User: The target is the DUF695 domain-containing protein from Komagataeibacter, and the binder is an antibody Fv. Residues are numbered sequentially along each chain.
Target sequence: MSSNTQAVIITLGNNDLPPEVYEEYDLSTLEDEIEDVLGDAGVLDGHEFGPEAAQIFLYGPDAEAIFRLIEPVVKAYPLCAKGSVEIRSGDRETESRIVQLP
Starting antibody, heavy-chain and light-chain: VH: EVQLVESGGGLVQPGGSLRLSCVASGLSDYIFLQSWVRQAPGKGLEWVSAISGLEPKIYYSDSVKGRFTISRDSSMNTLYLQMDSLRVEDTAVYFCARALYRYRRRSGTANEYIIYWGQGTLVTVSS VL: QSVVTQPPSVSAAPGQKVTISCSGGSFGSGYGSVSWYQQLPGTAPKLLIYDNNKRGSGIPDRFSGSKSGTSATLDITGLQTGDEADYYCGTYDSKRNRLVFGGGTKLTVL

Predicted complex (target, then binder):
Amino acid sequence: MSSNTQAVIITLGNNDLPPEVYEEYDLSTLEDEIEDVLGDAGVLDGHEFGPEAAQIFLYGPDAEAIFRLIEPVVKAYPLCAKGSVEIRSGDRETESRIVQLP
Amino acid sequence: EVQLVESGGGLVQPGGSLRLSCVASGLSDYIFLQSWVRQAPGKGLEWVSAISGLEPKIYYSDSVKGRFTISRDSSMNTLYLQMDSLRVEDTAVYFCARALYRYRRRSGTANEYIIYWGQGTLVTVSS
Amino acid sequence: QSVVTQPPSVSAAPGQKVTISCSGGSFGSGYGSVSWYQQLPGTAPKLLIYDNNKRGSGIPDRFSGSKSGTSATLDITGLQTGDEADYYCGTYDSKRNRLVFGGGTKLTVL
Repeated sequence: MSSNTQAVIITLGNNDLPPEVYEEYDLSTLEDEIEDVLGDAGVLDGHEFGPEAAQIFLYGPDAEAIFRLIEPVVKAYPLCAKGSVEIRSGDRETESRIVQLP
Repeated sequence: EVQLVESGGGLVQPGGSLRLSCVASGLSDYIFLQSWVRQAPGKGLEWVSAISGLEPKIYYSDSVKGRFTISRDSSMNTLYLQMDSLRVEDTAVYFCARALYRYRRRSGTANEYIIYWGQGTLVTVSS
Repeated sequence: QSVVTQPPSVSAAPGQKVTISCSGGSFGSGYGSVSWYQQLPGTAPKLLIYDNNKRGSGIPDRFSGSKSGTSATLDITGLQTGDEADYYCGTYDSKRNRLVFGGGTKLTVL
């Protein structure tokens, strides 16, 4: 309760979407839409650009509740296609699940 | 085997213009900061400009702001630097680069480093 | 002028160790990370070290980095003549929202 230790980690695919998707849709708009639906349920901590993927990090007391709020956004936003969402409800990796995005 | 290949360098008079191009191959370029770094003869490295791949934010050094314009064409995997109102002190080898970037609010940390460099193209500004 | 300071030159014999320092800049907050780049004569720079102490791809372990407070170092052991190059540190400057390089250090191997 005093620690926001659960996480939702959105992985944007490996950059194999059609070029027009990257030209028409950006990360900032996605993050704004996520923050709008997230409200008090958690915080958007930031993002990380890695060699093969970009990730967005959300934290809060209830990762499943966070995922339920953001699920419609990430399933509809074209930049998220072929990505994934990790829902981490505990400190151990055995307490997580991964949802693949179409 | 990642390759970044610059072109468009050359000799130009002060006040003139040049457009540099950088074609990337062997990488999916959308997640990098796409950057230009220059090196004057006998001098060190100077960061010039960057454009984000996923957040179209554009950054310039104070020495080039208002004179240089960075842009990209994602469909052709090409980064550009339009250089106007060139000065003698703009004489340098210009490197195309790709950088990785991290920002985390909880730790308050930001980090950037260049993972790929091109071979460079020489720009000489002289009368 | 650079706000990130490196010695202008260092030298040592083949087989020996050399240390190159990097100080100033955004290190003052204690939150900045340091990267190191090697530039062989007539070539483009190459990433050696990122995140203070992590080696880039294909970099041998005789190259190592560390950071303490407002200072960072690059150590090169088992010096080879092929290590003769200019070495640059880099760090993110949050006030200017950009990568800033040190002035560079020329390494001469005997």
No binding was measured here; the structures and the outcomes alike are computed by a structure prediction model.

The first candidate carries heavy-chain Tyr103→Gln, in CDR-H3. How does it compare with the parent sequence?

Reply: Predicted affinity is about the same, so the parent sequence stays as it is. Tyr103 makes a backbone-to-backbone hydrogen bond with the target's His47, and Gln103 keeps it. Since that bond doesn't depend on the side chain, it probably helps the swap pass quietly. Elsewhere, heavy-chain Arg104 gains a salt bridge with the target's Glu48, while heavy-chain Glu55 loses its packing against Leu27.

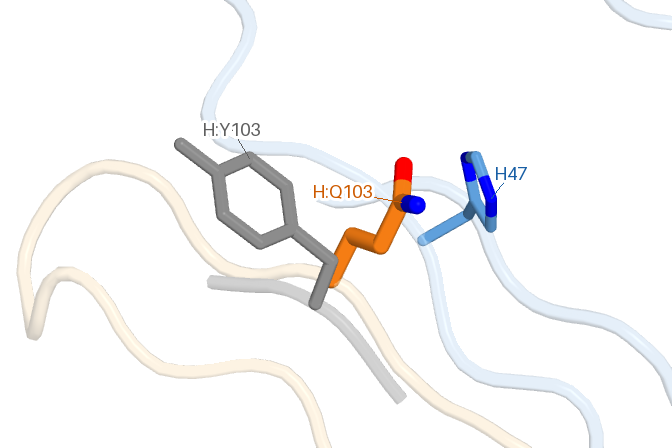
Heavy-chain Tyr103→Gln beside the target's His47, with the old side chain in gray, the new one in orange and the target in blue. These views use one predicted model apiece and draw its polar contacts as dashes; the description keeps to bonds found in a majority of the models.

User: Next is heavy-chain Tyr30→His, in CDR-H1. Does a smaller aromatic ring do as well there?

Reply: It does, with no real change in predicted affinity, and the parent sequence is kept. Tyr30 lies against the target's Asn15 and Tyr22, and His30 rests on the same two residues. Both side chains are aromatic and polar, which may be why one can stand in for the other.

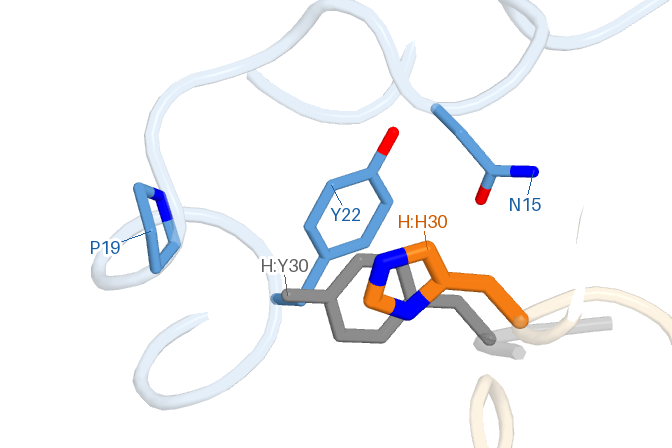
Heavy-chain Tyr30→His near the target's Asn15, Pro19 and Tyr22.

User: What about heavy-chain Arg104→Val in CDR-H3?

Reply: This candidate is predicted to bind worse, and it is dropped. In the parent sequence, Arg104 forms a salt bridge with the target's Asp45 and packs against Phe57. The model doesn't place Val104 confidently, so its new surroundings can't be read. The likeliest cost is the lost charge pairing, because valine has nothing to offer an aspartate.

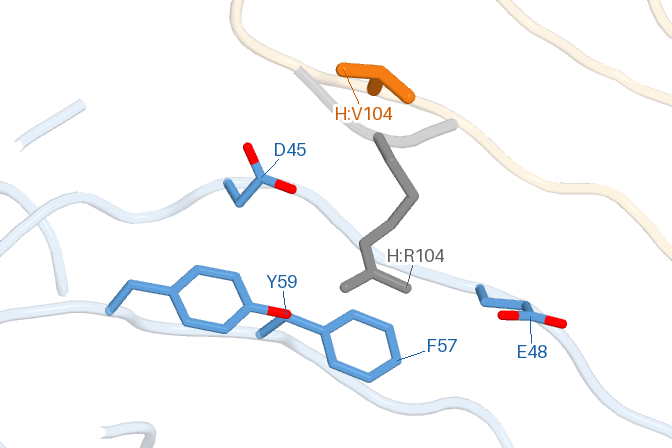
Heavy-chain Arg104→Val in the region of the target's Asp45, Glu48, Phe57 and Tyr59.

User: Now heavy-chain Lys57→Gln, in CDR-H2, which removes a positive charge.

Reply: Predicted affinity hardly moves, and the parent sequence remains. Lys57 only grazes the target's Ser28, and Gln57 has no lasting contact at all, so there is little to lose. Some new contacts do appear in CDR-H3: Leu100 against the target's Phe49, Arg104 in a salt bridge with Glu48, and Arg106 hydrogen-bonded to the backbone of Asn4. They bring no predicted gain overall.

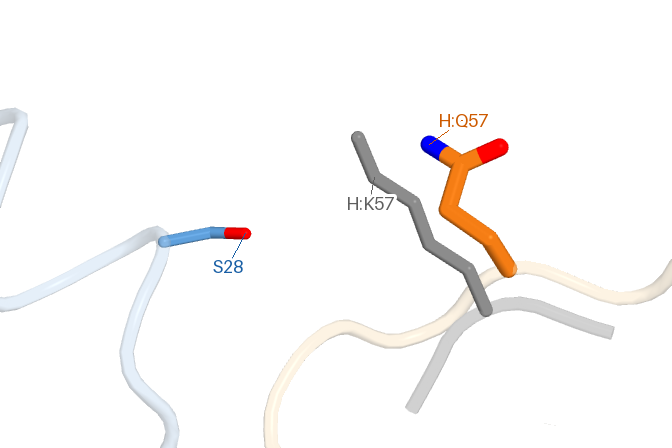
Heavy-chain Lys57→Gln near the target's Ser28.

User: Back to position 30, with heavy-chain Tyr30→Phe. Does the hydroxyl matter?

Reply: Apparently not: the candidate is rated level with the parent sequence, which is kept. Phe30 still packs on the target's Tyr22 but trades Asn15 for Pro19. The aromatic ring seems to be enough here, which agrees with the histidine result.

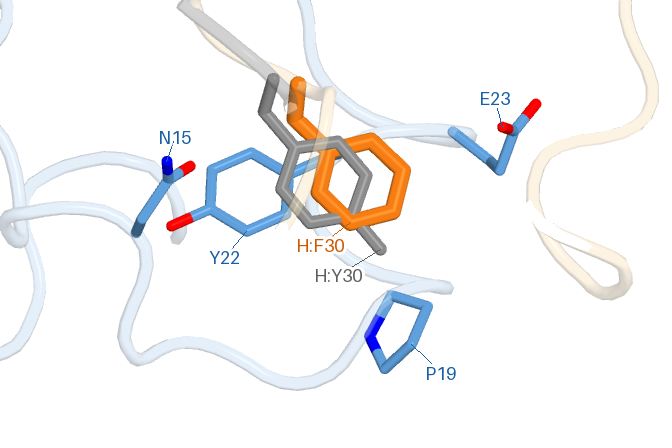
Heavy-chain Tyr30→Phe among the target's Asn15, Pro19, Tyr22 and Glu23.

User: Heavy-chain Ile31→Leu is next door in CDR-H1. Can such a conservative substitution matter?

Reply: Yes, this one is predicted to bind better, and Leu31 joins the parent sequence. Ile31 packs on the target's Pro51, Glu52 and Ala53. Leu31 keeps Ala53, reaches Asn14, and its backbone now hydrogen-bonds with the backbone of Gly50. Isoleucine and leucine are equally greasy, so the difference probably lies in shape and in how the loop settles.

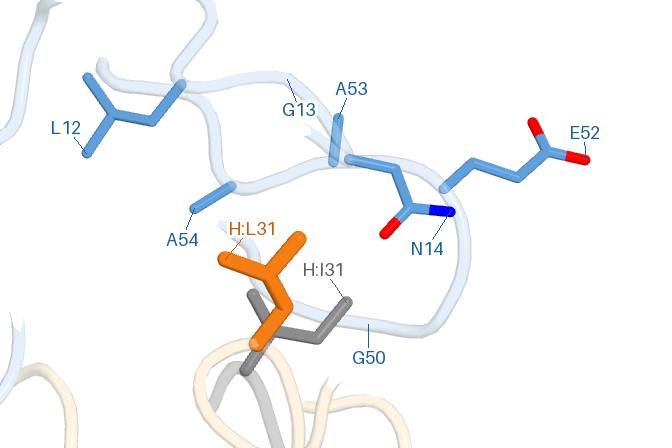
Heavy-chain Ile31→Leu near the target's Gly50, Glu52, Ala53 and neighboring residues.

User: With Leu31 in place, the next candidate has heavy-chain Leu100→Trp in CDR-H3. Is there room for the largest side chain?

Reply: The model finds room, and predicted affinity is higher, so Trp100 is carried forward too. Leu100 packs on the target's Glu48 and Gly50. Trp100 covers Glu48 and adds a hydrogen bond to it, something leucine's side chain cannot do. That is a plausible source of the gain, although nearby contacts shift both ways: heavy-chain Tyr103 and Glu55 now pack on His47, while Arg104 leaves Phe57.

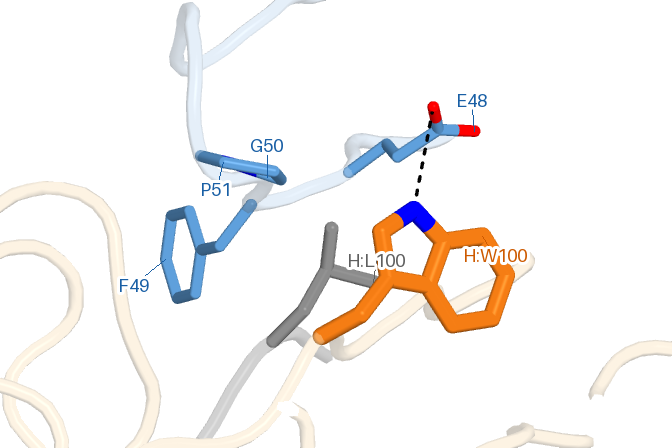
Heavy-chain Leu100→Trp against the target's Glu48, Phe49, Gly50 and Pro51.

User: Then heavy-chain Ser28→Pro, at the start of CDR-H1.

Reply: This candidate is also predicted to bind better, and Pro28 enters the parent sequence. Ser28 makes only a glancing contact with the target's Asn14, whereas Pro28 packs on Asn15. Heavy-chain Phe32 also comes to rest on Gly50. Proline's larger nonpolar surface may help at this edge of the interface.

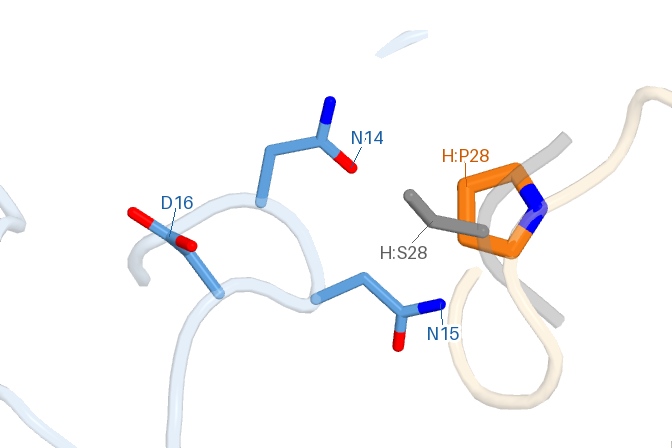
Heavy-chain Ser28→Pro near the target's Asn14, Asn15 and Asp16.

User: Heavy-chain Ser52→Arg, in CDR-H2, adds a long, charged side chain. The target has plenty of acidic residues, so does it find one?

Reply: It doesn't, and predicted affinity is far lower; the parent sequence is unchanged. Ser52 lightly touches the target's Phe49, and Arg52 settles on nothing. Around it, heavy-chain Leu54 loses Leu79, and Glu55 loses its backbone hydrogen bonds to Ser28. Trp100 gains contact with Phe49, but that doesn't make up for it. A bulky charge beside an aromatic residue, with no acidic partner, probably disturbs the neighboring contacts.

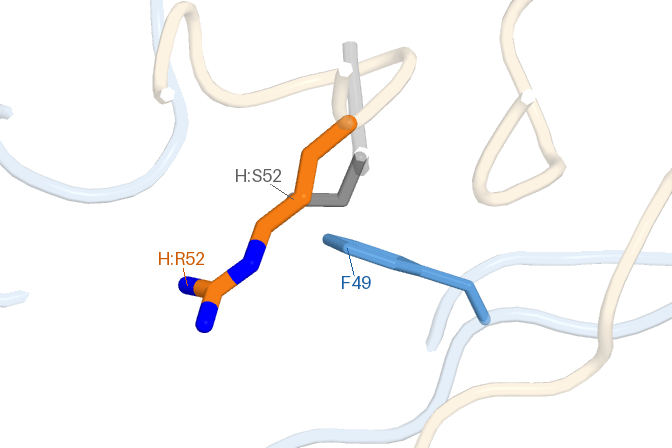
Heavy-chain Ser52→Arg beside the target's Phe49.

User: Position 104 returns as heavy-chain Arg104→Tyr. Valine did poorly there, so what does tyrosine do?

Reply: Tyrosine is predicted to bind better than the arginine it replaces, and it is carried forward. This is surprising on contacts alone, because Arg104 has a salt bridge with the target's Asp45 and Tyr104 scarcely meets that residue. The listed contacts don't explain the gain. They do show that the salt bridge isn't essential in this parent sequence, so its loss may not be the whole story for valine, which was tried in an earlier one.

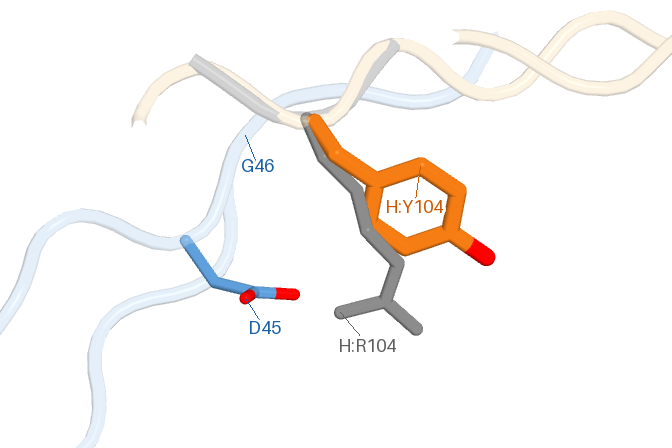
Heavy-chain Arg104→Tyr near the target's Asp45 and Gly46.

User: Heavy-chain Thr109→Ser, further along CDR-H3?

Reply: There is no meaningful change in predicted affinity, and the parent sequence stands. Neither Thr109 nor Ser109 holds a steady contact with the target. The two side chains are also chemically close, so a neutral result is unsurprising.

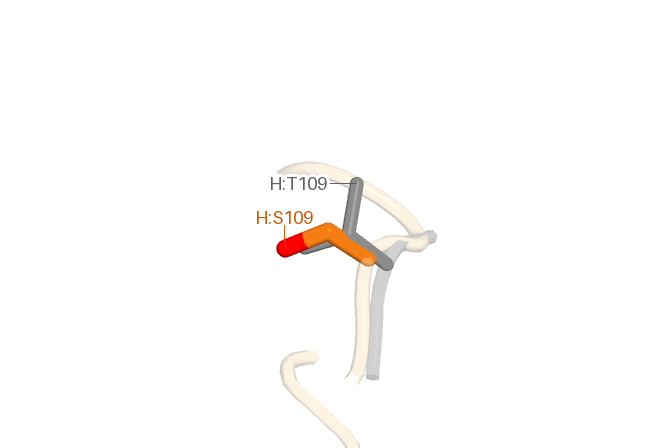
Heavy-chain Thr109→Ser, with no target residue close enough to be drawn.

User: Position 30 again, now heavy-chain Tyr30→Asn, which removes the ring altogether.

Reply: Even so, the candidate is predicted to bind about as well as the parent sequence, which is kept. Tyr30 packs on the target's Asn15 and Tyr22, while Asn30 just brushes Asn15. Leu31 also loses Glu52, and Glu55 its backbone hydrogen bond to Ser28. Contacts thin out without a predicted penalty, so the ring at position 30 looks helpful to the packing but not decisive.

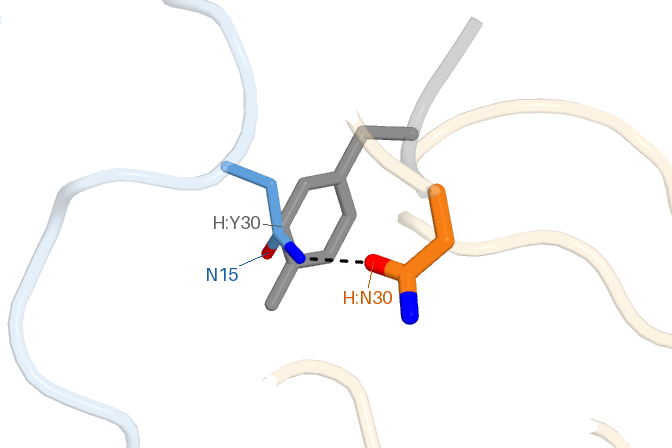
Heavy-chain Tyr30→Asn near the target's Asn15, with the old binder laid onto the new pose.

User: Heavy-chain Tyr101→Glu, in CDR-H3, swaps an aromatic ring for a negative charge. How does that fare?

Reply: Badly: predicted affinity is far lower, and the substitution is rejected. Tyr101 packs on the target's Phe49 and shares a backbone-to-backbone hydrogen bond with it. Glu101 keeps the hydrogen bond but loses the packing, and heavy-chain Glu55 lets go of His47 and Ser28. A charged side chain is a poor replacement for a ring against phenylalanine, which likely accounts for much of the drop.

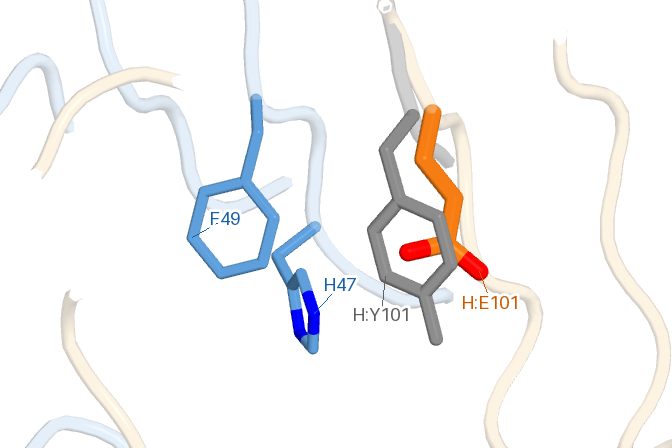
Heavy-chain Tyr101→Glu by the target's His47 and Phe49.

User: And heavy-chain Ile115→Asp, near the end of CDR-H3?

Reply: Predicted affinity is lower here as well, so Ile115 stays. It packs on the target's Pro51, and Asp115 has no steady contact. Leu31 also loses Glu52 and Ala53, and Ser52 loses Phe49. Putting a charge where a greasy side chain met proline is the probable cause.

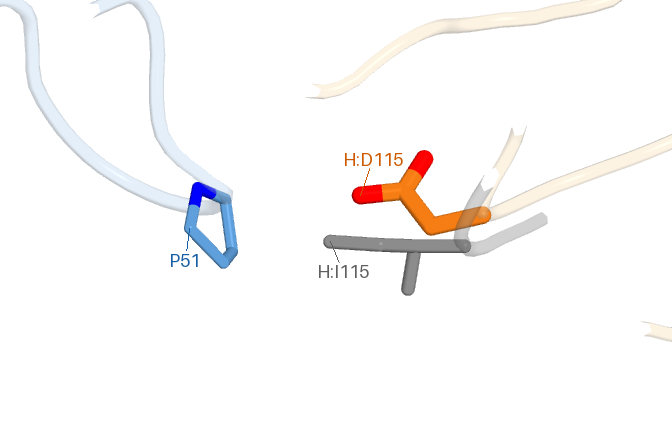
Heavy-chain Ile115→Asp near the target's Pro51.

User: Its neighbor is next, heavy-chain Ile114→Val.

Reply: The prediction is a tie, and the parent sequence is retained. Neither side chain holds a steady contact with the target, and valine is simply a slightly smaller nonpolar residue.

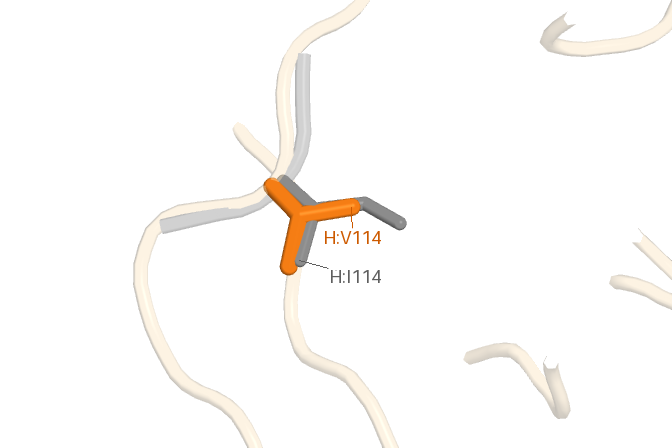
Heavy-chain Ile114→Val, with no target residue close enough to be drawn.

User: Heavy-chain Tyr30→Phe is tried once more, now in the improved parent sequence. Does the new context change the answer?

Reply: No, predicted affinity is again much the same, and Tyr30 remains. Phe30 packs on the target's Asn15 and Tyr22 as tyrosine does, and adds Asn14. Ser52 loses Phe49 and Glu55 its backbone hydrogen bond to Ser28, with no visible effect on the ranking.

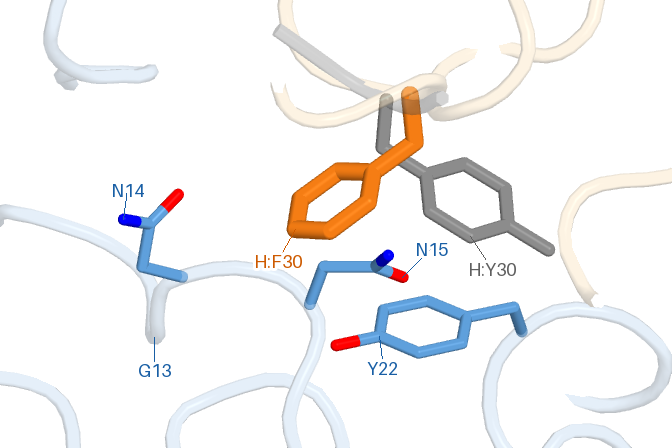
Heavy-chain Tyr30→Phe near the target's Gly13, Asn14, Asn15 and Tyr22.

User: Finally for position 52, heavy-chain Ser52→Val. Is it as sensitive to this as to arginine?

Reply: It isn't; the candidate is predicted to match the parent sequence, which is left alone. Val52 packs on the target's Phe49 just as Ser52 does. A few contacts drop away nearby, including Leu54 with Leu79, yet the ranking holds. A small, uncharged side chain seems to be what the spot accepts.

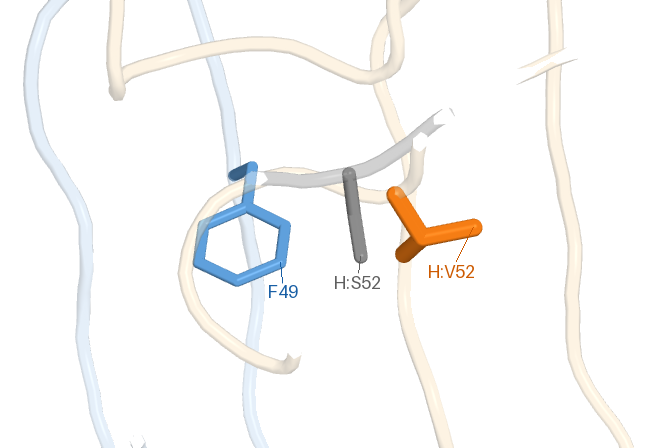
Heavy-chain Ser52→Val against the target's Phe49.

User: Which sequence is best overall, then?

Reply: It is the parent sequence as it now stands, with heavy-chain Pro28, Leu31, Trp100 and Tyr104. It is predicted to bind far better than the starting antibody, and its interface is modelled with confidence.
Best design: VH: EVQLVESGGGLVQPGGSLRLSCVASGLPDYLFLQSWVRQAPGKGLEWVSAISGLEPKIYYSDSVKGRFTISRDSSMNTLYLQMDSLRVEDTAVYFCARAWYRYYRRSGTANEYIIYWGQGTLVTVSS VL: QSVVTQPPSVSAAPGQKVTISCSGGSFGSGYGSVSWYQQLPGTAPKLLIYDNNKRGSGIPDRFSGSKSGTSATLDITGLQTGDEADYYCGTYDSKRNRLVFGGGTKLTVL

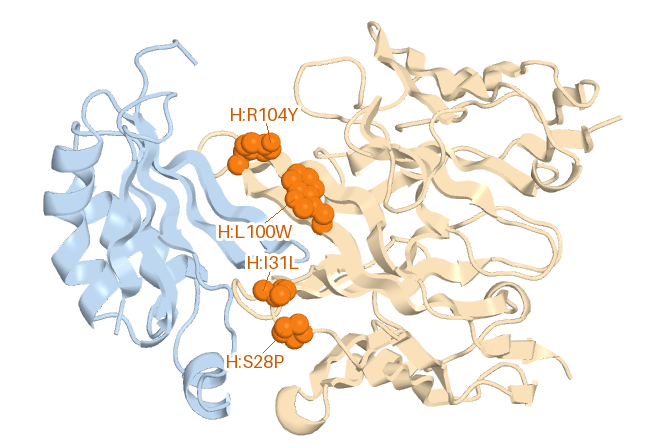
The whole complex, with the target in pale blue, the binder in pale orange and the side chains that differ from the start as orange spheres.

User: What does this target want from a binder?

Reply: The predictions favor a heavy-chain surface that is mostly greasy and aromatic, with positive charge at selected points; no light-chain residue features in the modelled interface. In CDR-H3, Tyr101 should stay aromatic against the target's Phe49, Ile115 should stay nonpolar against Pro51, and Trp100 suits Glu48. Position 104 favors tyrosine over arginine, for reasons the contacts leave open, and valine does poorly there.

In CDR-H1, leucine is favored at 31 and proline at 28, while position 30 tolerates Tyr, Phe, His or Asn. In CDR-H2, position 52 should be small and uncharged. Leu54, untested here, sits among Tyr22, Leu27, Phe49 and Leu79, and would presumably need to stay nonpolar.

Arg102 and Arg105 form salt bridges with the target's acidic residues, Asp45 and Glu48 for the first, Glu31, Asp32 and Glu35 for the second. Neither was varied, but keeping their positive charge looks sensible. What to avoid is a negative charge at 101 or 115, or arginine at 52: charge seems to help only where it has a partner.